An antibody Fv against a PqqD family protein

The surface that the antibody covered on this PqqD family protein from Sphingomonas ran from the edge of a β-strand onto the adjoining helices. It offered backbone groups for hydrogen bonding, a hydrophobic patch between the helices, and charged side chains nearby.

Target sequence: MNDEMIHRDGDWLTARVGDDLVMMSAAEGNYLRLSEVGARVWELLERPQSRDDLHATLIAEYDVPPEECRRAIDDFLATLVSRRAVRID

Starting Fv: VH: QVQLVQSGAEVKKPGSSVKVSCKASGGSFRFNAFHWVRQAPGQGLEWMGGIAPLFGAADYNQRFKGRVTITADESTSTAYMELSSLRSEDTAVYYCARRDFEQSYGYFFAYWGQGTLVTVSS VL: DIVMTQTPLSLSVTPGQPASISCRSSQSLTNSNGNSRLHWYLQKPGQSPQLLIYFVSNRYSGVPDRFSGSGSGTDFTLKISRVEAEDVGVYYCMQTLYSPLTFGQGTKLEIK

Structure prediction before any mutation:
């Protein structure tokens, strides 16, 4: 069981480019490009989420194998943390 | 066994573009992130970017100023890296790499392709 | 960007002798969990890089136990207790805490 809470972090500007979400950091002057599923993760983080809740929501919405999906989500969260887009408490 | 097989060497003129492929086998493509690392002759390793196919999360090293596009095709289990507006200093071996899921966070590139030499000459 | 500085850049070692490679980061690599996101690679002549050590001190599958890693914060060390001929190549440290992911310049290890 994981009690960590996942929060949006930093000042990110967002824009849709086709089906993709482009995120720009004003402070870092860099960007991150997300597709539909990645954009959905960002949307869910409008409010803080537990890791378990985030996993369960995405597994249900996209009907994917649970263990592979959990690992993929955790990897993606690490990417967001590395870009200072997310912090985990 | 995870294997990453890259497309063959290319010779390009300055100002053109190159697209290198990385075909993955031996694991679930959709759920694994793929990264691109290049190495100029006699130089060190430089991370270019990566993509997580499930999330479409493409992350780029800003030093390339938008010249890099990284994509994934789930139907062929193939990741791509396209570098545009080529310059002579883009001459390098381009590697694709994939992490192993040992931890909840972070990466370490456990699986590497064989490398693709791209030569940019006038 | 986090700058990774390796020393020495070149190392010539008699077989059977120890070797030590230092890697220093421009910022602490410790995340909120206390783990340092520092990894070590070997690139043998003519080959792709291969993973040796992940998260400072964990040997990857198949890596001989003569390789060990240590350090914290900004200072990290890779040690080879007894260098063998097959250890020749260029060693790189890499950080994965913040994007862009960055490597050290490499340390070339040769046999005397």
């Amino acid at each position: 069981m994981n009690d960590e809470m996942i929060h949006r972090d930093g000042d990110w500007l967002t824009a849709r480019v086709g089906d993709d979400l482009v995120m720009m950091s004003a402070a870092e002057g860099n960007y991150l490009r997300l597709s539909e599923v990645g954009a959905r993760v960002w949307e869910l983080l409008e409010r803080p989420q537990s890791r378990d809740d985030l996993h369960a929501t995405l597994i249900a919405e996209y009907d994917v194998p649970p263990e592979e999906c959990r690992r993929a989500i955790d990897d993606f969260l690490a990417t967001l943390v590395s870009r200072r887009a997310v912090r985990i408490d | 066994q995870v294997q990453l097989v890259q497309s063959g060497a290319e010779v390009k003129k300055p100002g053109s573009s190159v697209k290198v492929s990385c075909k993955a086998s031996g694991g679930s493509f959709r759920f694994n992130a793929f990264h691109w690392v290049r190495q100029a002759p006699g130089q060190g390793l430089e991370w270019m970017g990566g993509i997580a196919p499930l999330f479409g999360a493409a992350d780029y090293n800003q030093r390339f100023k938008g010249r890099v596009t990284i994509t994934a095709d789930e139907s062929t289990s193939t990741a791509y890296m396209e570098l545009s507006s080529l310059r002579s200093e883009d001459t390098a071996v381009y590697y694709c790499a994939r992490r192993d899921f040992e931890q909840s966070y972070g990466y370490f590139f456990a699986y590497w392709g064989q490398g693709t030499l791209v030569t940019v000459s006038s | 960007d986090i700058v990774m500085t390796q020393t020495p850049l070149s190392l010539s070692v008699t077989p059977g002798q120890p070797a030590s490679i230092s890697c220093r980061s421009s910022q602490s690599l410790t995340n909120s969990n206390g783990n340092s996101r520092l990894h070590w690679y070997l690139q043998k002549p003519g080959q792709s890089p291969q993973l040796l050590i992940y998260f400072v001190s964990n040997r990857y599958s198949g890596v001989p136990d003569r390789f060990s890693g240590s350090g914290s914060g900004t200072d990290f060390t890779l040690k080879i207790s007894r260098v063998e001929a097959e250890d020749v190549g260029v060693y790189y440290c890499m950080q994965t805490l913040y994007s862009p992911l960055t490597f050290g310049q490499g340390t070339k290890l040769e046999i005397k």

All structures and binding outcomes here were computed rather than measured. Residues are numbered sequentially along each chain, not by an antibody scheme.

In the starting model, heavy-chain CDR-H2 lay along the strand and set its F55 among target V37, G38, V41, A72, I73 and F76. Heavy-chain D59 and R99 formed salt bridges with target R83 and D75, respectively. Each mutant was made from the best design so far and compared with it.

The first mutant carried light-chain S99→A in CDR-L3, where serine lay against target S82 and R83 and shared a backbone hydrogen bond with the former. The predicted effect on binding was strongly favorable, and the edit was carried forward. Alanine kept that bond and the contact with target R83, while heavy-chain Y60 gained a backbone hydrogen bond to the same arginine. The hydroxyl was apparently dispensable and may have been costly to bury.

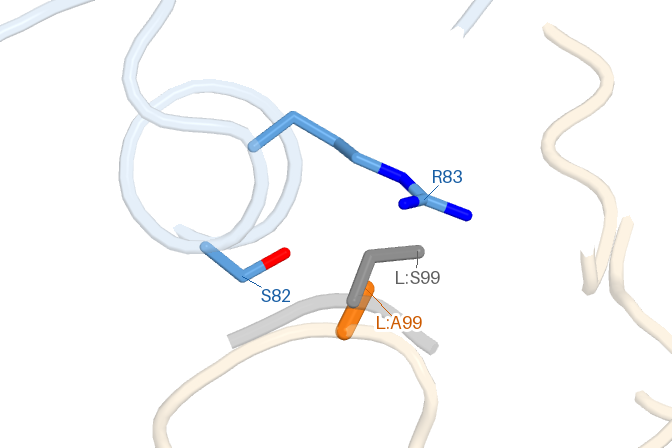
Light-chain S99→A beside target S82 and R83, with the old side chain gray, the new one orange and target residues blue. The close-ups each come from a single predicted structure, whose polar contacts are dashed; the description keeps to bonds found in a majority of the models.

Heavy-chain Y107→F changed a CDR-H3 tyrosine that only grazed target D75. Introducing it decreased predicted affinity, so tyrosine stayed. Phenylalanine rested on target A78 and T79, while heavy-chain Y60 lost contact with target Y31. This exchange did not clearly explain the decline.

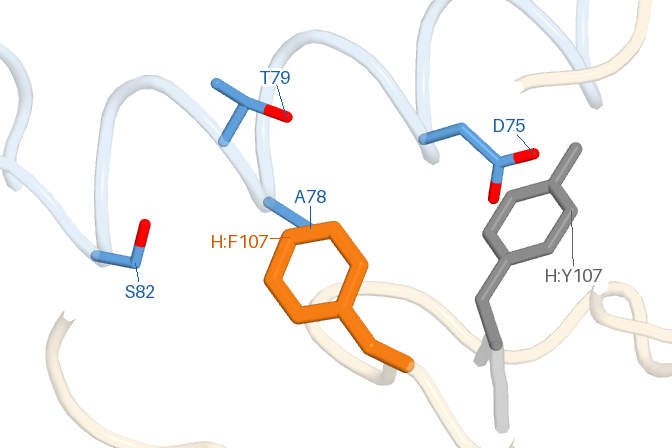
Heavy-chain Y107→F near target D75, A78, T79 and S82, with the old binder laid onto the new pose.

Heavy-chain F101→S replaced a CDR-H3 ring that leaned on target R71. With serine there, modelled affinity fell. A backbone hydrogen bond to that arginine appeared, but heavy-chain S28 lost its bond to target E68. The new bond probably could not repay the loss of aromatic surface.

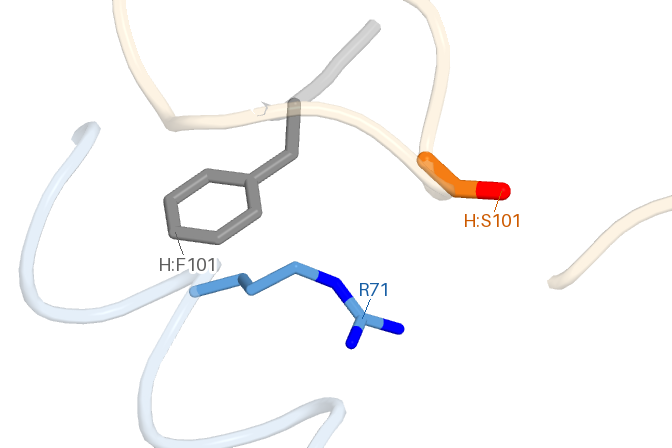
Heavy-chain F101→S beside target R71, with the old binder laid onto the new pose.

The next mutant was heavy-chain G56→K/light-chain Y98→W. The glycine hydrogen-bonded through its backbone to target S35, and the tyrosine lay on target S82 and R84. The computed effect was unfavorable. Lysine kept the backbone pairing and reached target E36, tryptophan retained the tyrosine's partners, and heavy-chain S28 lost its bond to target E68. Neither edit could be blamed alone.

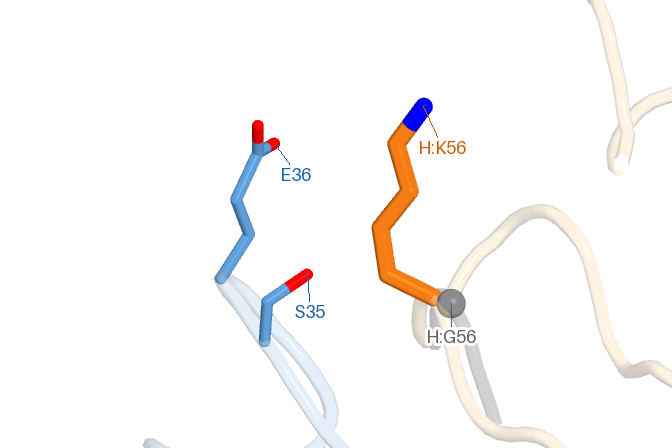
Heavy-chain G56→K beside target S35 and E36.

Heavy-chain S28→F/F55→L altered the CDR-H1 serine bonded to target E68 and the ring in the hydrophobic patch. Introducing the pair greatly decreased predicted affinity. The new phenylalanine touched target E68 without a hydrogen bond, and leucine fell short of target V41 and I73. Either loss could have contributed.

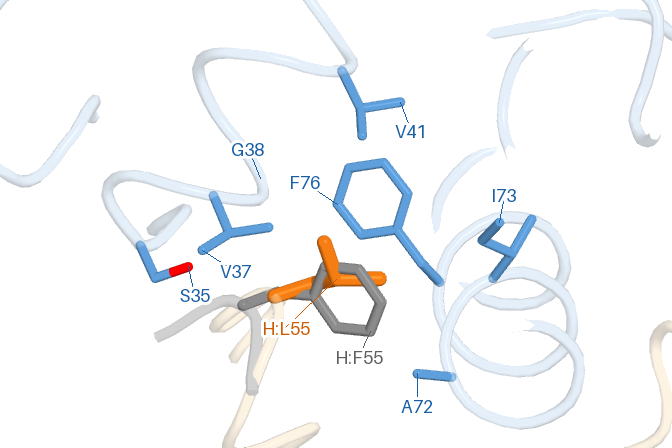
Heavy-chain F55→L among target V37, V41, A72, I73 and F76.

Heavy-chain F55→W enlarged the ring that sat between target V37 and F76. Expected affinity fell sharply. Tryptophan reached the same hydrophobic residues and bonded to the backbone of target A72, but the backbone bond to target G38 disappeared and CDR-H1 lost contacts with target P65, E68 and C69. The extra bulk may have disturbed the seating of both loops.

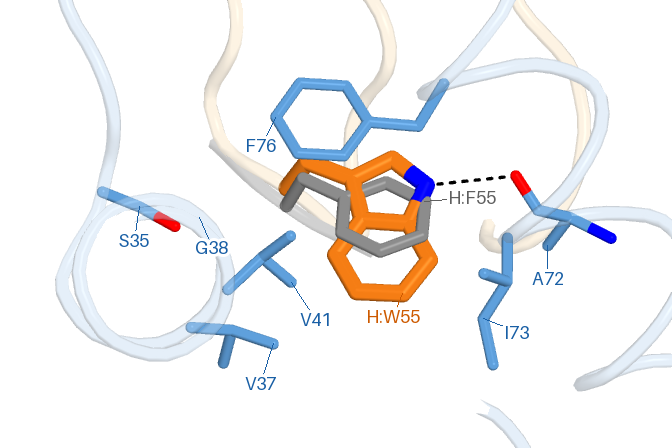
Heavy-chain F55→W among target G38, V41, A72, I73 and F76.

In heavy-chain F31→R/D59→V, the original phenylalanine covered target V64, P65, E68, C69 and A72, while the aspartate touched target L32 and paired with target R83. The predicted effect was strongly unfavorable. No reliable pose emerged, so new contacts could not be read. Removing a broad ring contact together with a salt bridge was a plausible cause.

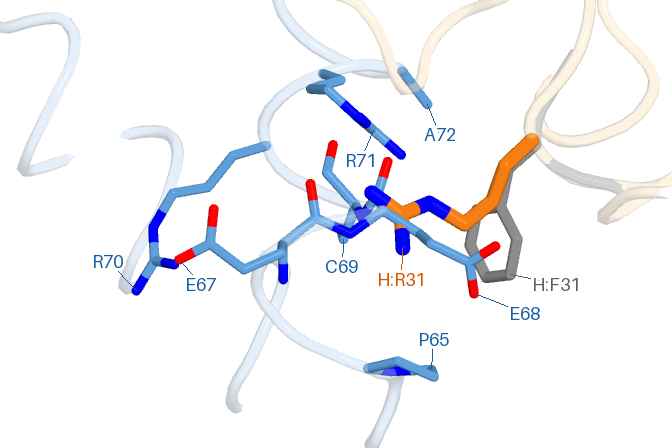
Heavy-chain F31→R near target P65, E68, C69 and A72, with the mutant laid onto the earlier design's pose.

Heavy-chain A57→L/Q103→R changed a CDR-H2 alanine touching target F76 and a CDR-H3 glutamine with no lasting partner. Introducing them increased predicted affinity, and both were carried forward. Leucine spanned target L34, F76 and T79, arginine brushed target R51 and D74, and heavy-chain F31 left target P65. Fuller hydrophobic packing was a possible reason, although the two edits were not separated here.

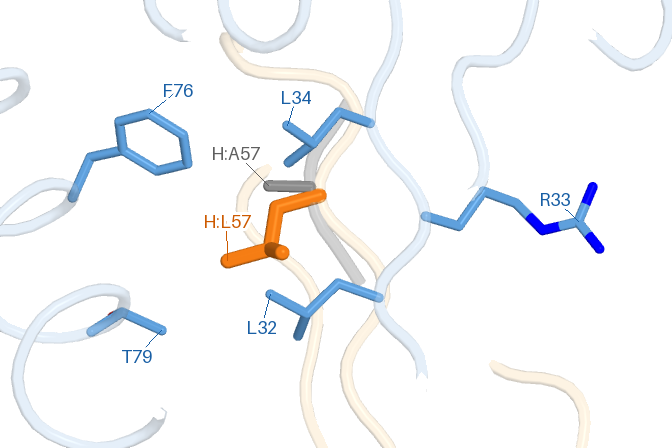
Heavy-chain A57→L near target L32, L34, F76 and T79.

Heavy-chain N32→D changed a CDR-H1 asparagine that now hydrogen-bonded to target R71. With aspartate in place, modelled affinity fell steeply. It found no stable partner despite the nearby arginine, and heavy-chain R99 lost hydrogen bonds to target T79 and the backbone of target D75. The acidic residues on that helix may have repelled an added negative charge.

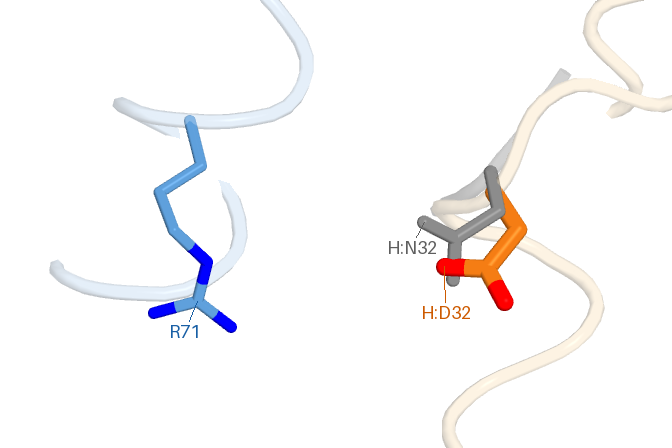
Heavy-chain N32→D beside target R71.

Heavy-chain F101→S was then tried in the updated design, where the ring lay on target D74 and D75. Its computed effect was unfavorable. Serine touched target R71, and CDR-H2 lost backbone bonds to target R33 and G38. The decline in both backgrounds suggested that the ring's bulk helped seat the binder against the helix.

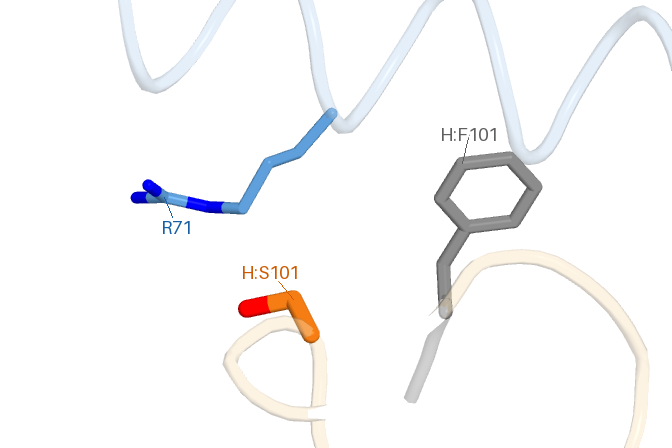
Heavy-chain F101→S near target R71, with the old binder superimposed on the new pose.

Heavy-chain N32→F/Y107→F replaced the asparagine bonded to target R71 and the tyrosine, which by now touched target A78 and bonded to target S82. Introducing both decreased expected affinity. The first ring met target R71 and the second target A78 and T79, but neither hydrogen bond survived. Nonpolar contact was apparently an inadequate substitute.

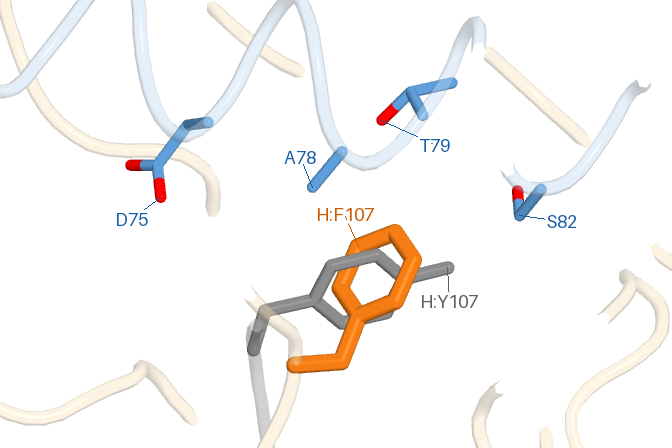
Heavy-chain Y107→F near target D75, A78, T79 and S82.

Heavy-chain F31→Y/R99→G altered the ring on target E68 and A72 and the arginine that held target D75 and T79. With both edits, predicted affinity dropped markedly. Tyrosine lay on target V64, P65 and E68, glycine made no lasting contact, and heavy-chain F101 left target D74 and D75. The missing salt bridge probably mattered, though its share was not isolated.

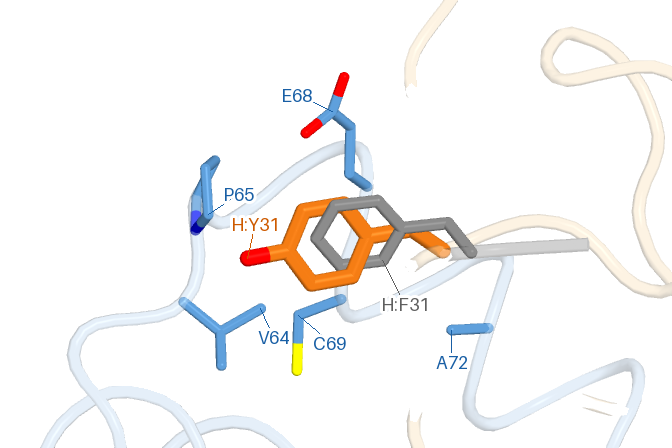
Heavy-chain F31→Y near target V64, P65, E68 and A72.

Heavy-chain F31→Y/Y107→F added a hydroxyl to the ring on target E68 and A72 and removed the one bonded to target S82. The modelled effect was strongly unfavorable. Tyrosine extended to target V64 and P65, and phenylalanine met target A78 and T79, while hydrogen bonds to target R71 and R33 were lost elsewhere. Heavy-chain Y107→F alone had cost less in an earlier background, hinting that the added hydroxyl was also unwelcome.

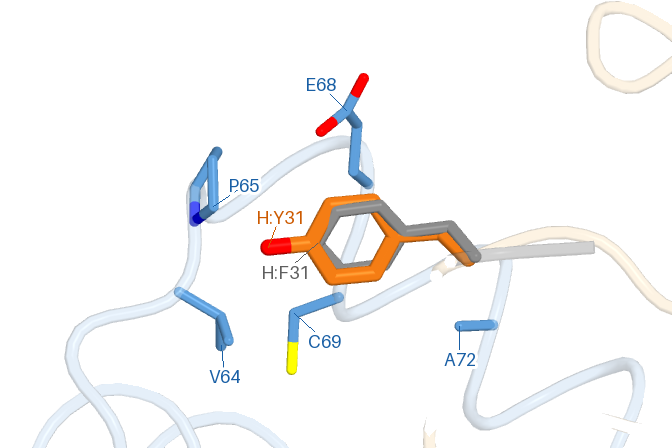
Heavy-chain F31→Y beside target V64, P65, E68, C69 and A72.

Heavy-chain Y105→P changed a CDR-H3 residue that had no persistent target contact in the best design so far. Introducing it decreased predicted affinity. Proline touched target D74, but heavy-chain N32 and R99 lost hydrogen bonds. Its constrained backbone may have reshaped the loop.

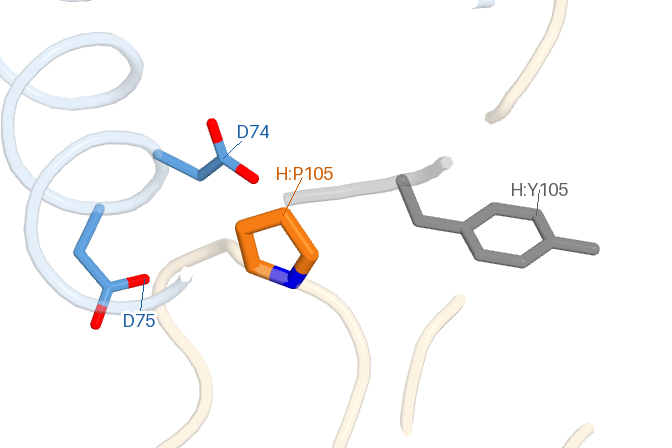
Heavy-chain Y105→P near target D74 and D75, with the old binder laid onto the new pose.

Heavy-chain D59→S/light-chain L97→G replaced the aspartate paired with target R83 and a leucine that skimmed target S82. With these edits, expected affinity fell sharply. The complex could not be modelled with confidence, leaving no contacts to interpret. Both mutants lacking this aspartate behaved alike, which implicated its salt bridge, but each carried a second edit.

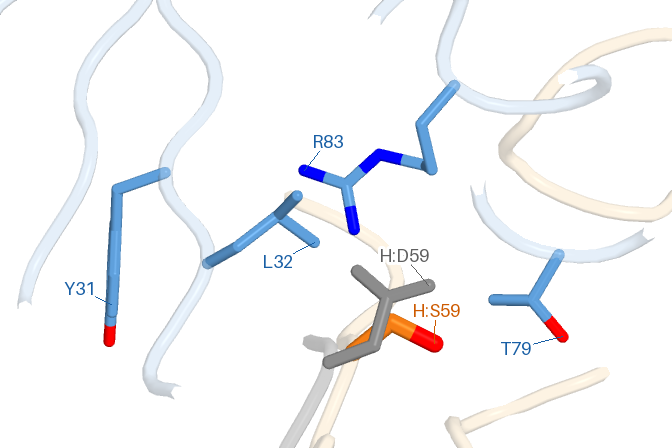
Heavy-chain D59→S near target Y31, L32, T79 and R83.

In heavy-chain A58→D/light-chain Q27→Y, the original alanine paired backbone to backbone with target R33, and the glutamine grazed target R84. The predicted effect was unfavorable. Aspartate only brushed target L32 and R33, and tyrosine found no steady partner. Loss of the strand pairing was a likely contributor.

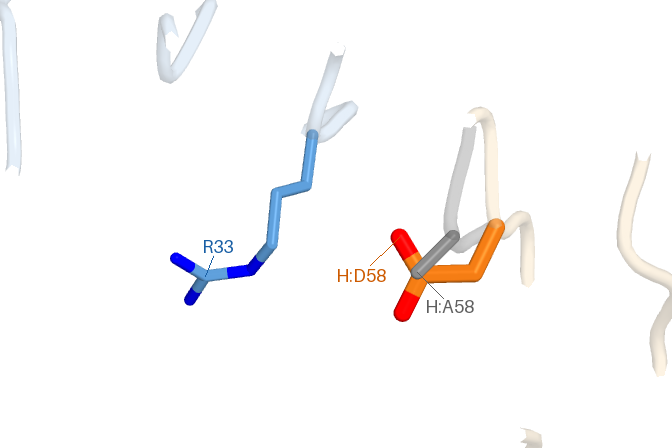
Heavy-chain A58→D beside target R33.

Heavy-chain F55→L, now on its own, replaced the ring that reached target V41 and I73. Introducing it greatly decreased computed affinity. Leucine kept contact with target V37, G38, A72 and F76, but missed those two residues and lost the backbone bond to target G38. Taken with the tryptophan mutant, this suggested a pocket closely fitted to phenylalanine.

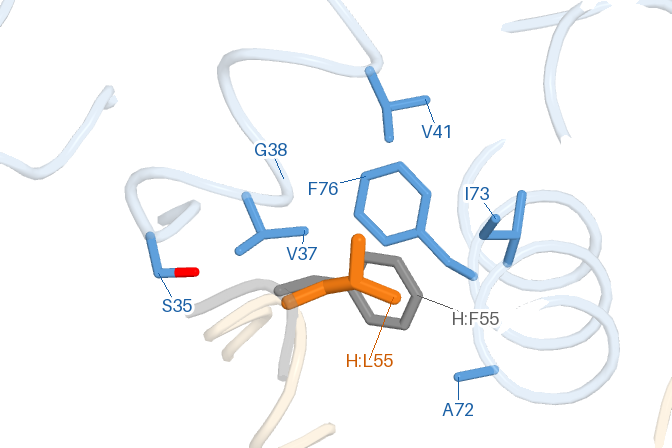
Heavy-chain F55→L among target V37, G38, V41, I73 and F76.

Heavy-chain R103→T changed the arginine that lightly touched target R51 and D74. With threonine there, predicted affinity fell. It made no lasting contact, and heavy-chain N32 and Y107 lost their bonds to target R71 and S82. Arginine may have helped through loop conformation or attraction to the acidic helix, so the earlier paired gain could not be credited to leucine alone.

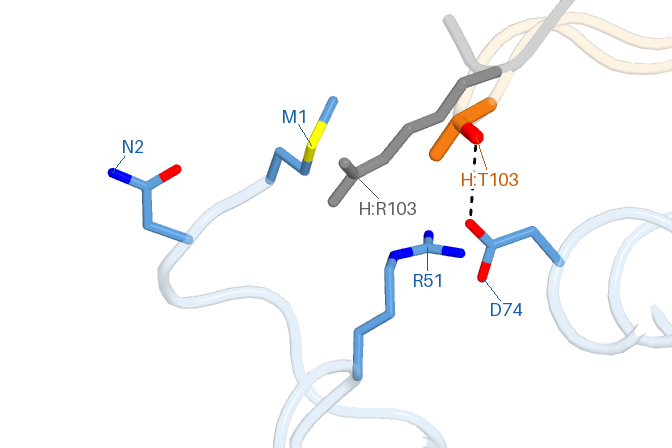
Heavy-chain R103→T near target M1, N2, R51 and D74.

The best design overall carried light-chain S99→A and heavy-chain A57→L/Q103→R. It was predicted to bind far better than the starting Fv, with moderate confidence in the modelled interface.

Final Fv: VH: QVQLVQSGAEVKKPGSSVKVSCKASGGSFRFNAFHWVRQAPGQGLEWMGGIAPLFGLADYNQRFKGRVTITADESTSTAYMELSSLRSEDTAVYYCARRDFERSYGYFFAYWGQGTLVTVSS VL: DIVMTQTPLSLSVTPGQPASISCRSSQSLTNSNGNSRLHWYLQKPGQSPQLLIYFVSNRYSGVPDRFSGSGSGTDFTLKISRVEAEDVGVYYCMQTLYAPLTFGQGTKLEIK

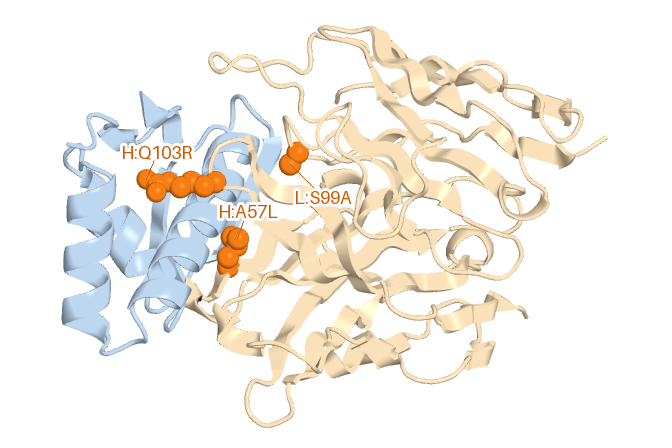
The final complex, with the target pale blue, the binder pale orange and side chains that differ from the start as orange spheres.

The predictions favored a binder anchored by heavy-chain CDR-H2, with phenylalanine at 55 in the hydrophobic pocket, leucine at 57 over target L34, F76 and T79, and backbone bonds to target R33, S35 and G38. Around this core they favored matched polar partners: heavy-chain D59 for target R83, heavy-chain R99 for target D75, heavy-chain N32 for target R71, and heavy-chain Y107 for target S82. Phenylalanines at heavy-chain 31 and 101, arginine at heavy-chain 103 and a small nonpolar alanine at light-chain 99 completed the preferred surface. The evidence for heavy-chain 31, 57, 58, 59 and 99 came only from paired edits.

The single changes most strongly disfavored were leucine or tryptophan at heavy-chain 55 and aspartate at heavy-chain 32. The predictions also argued against serine at heavy-chain 101, proline at heavy-chain 105, removing either salt bridge, and trading the surrounding hydrogen bonds for nonpolar contact.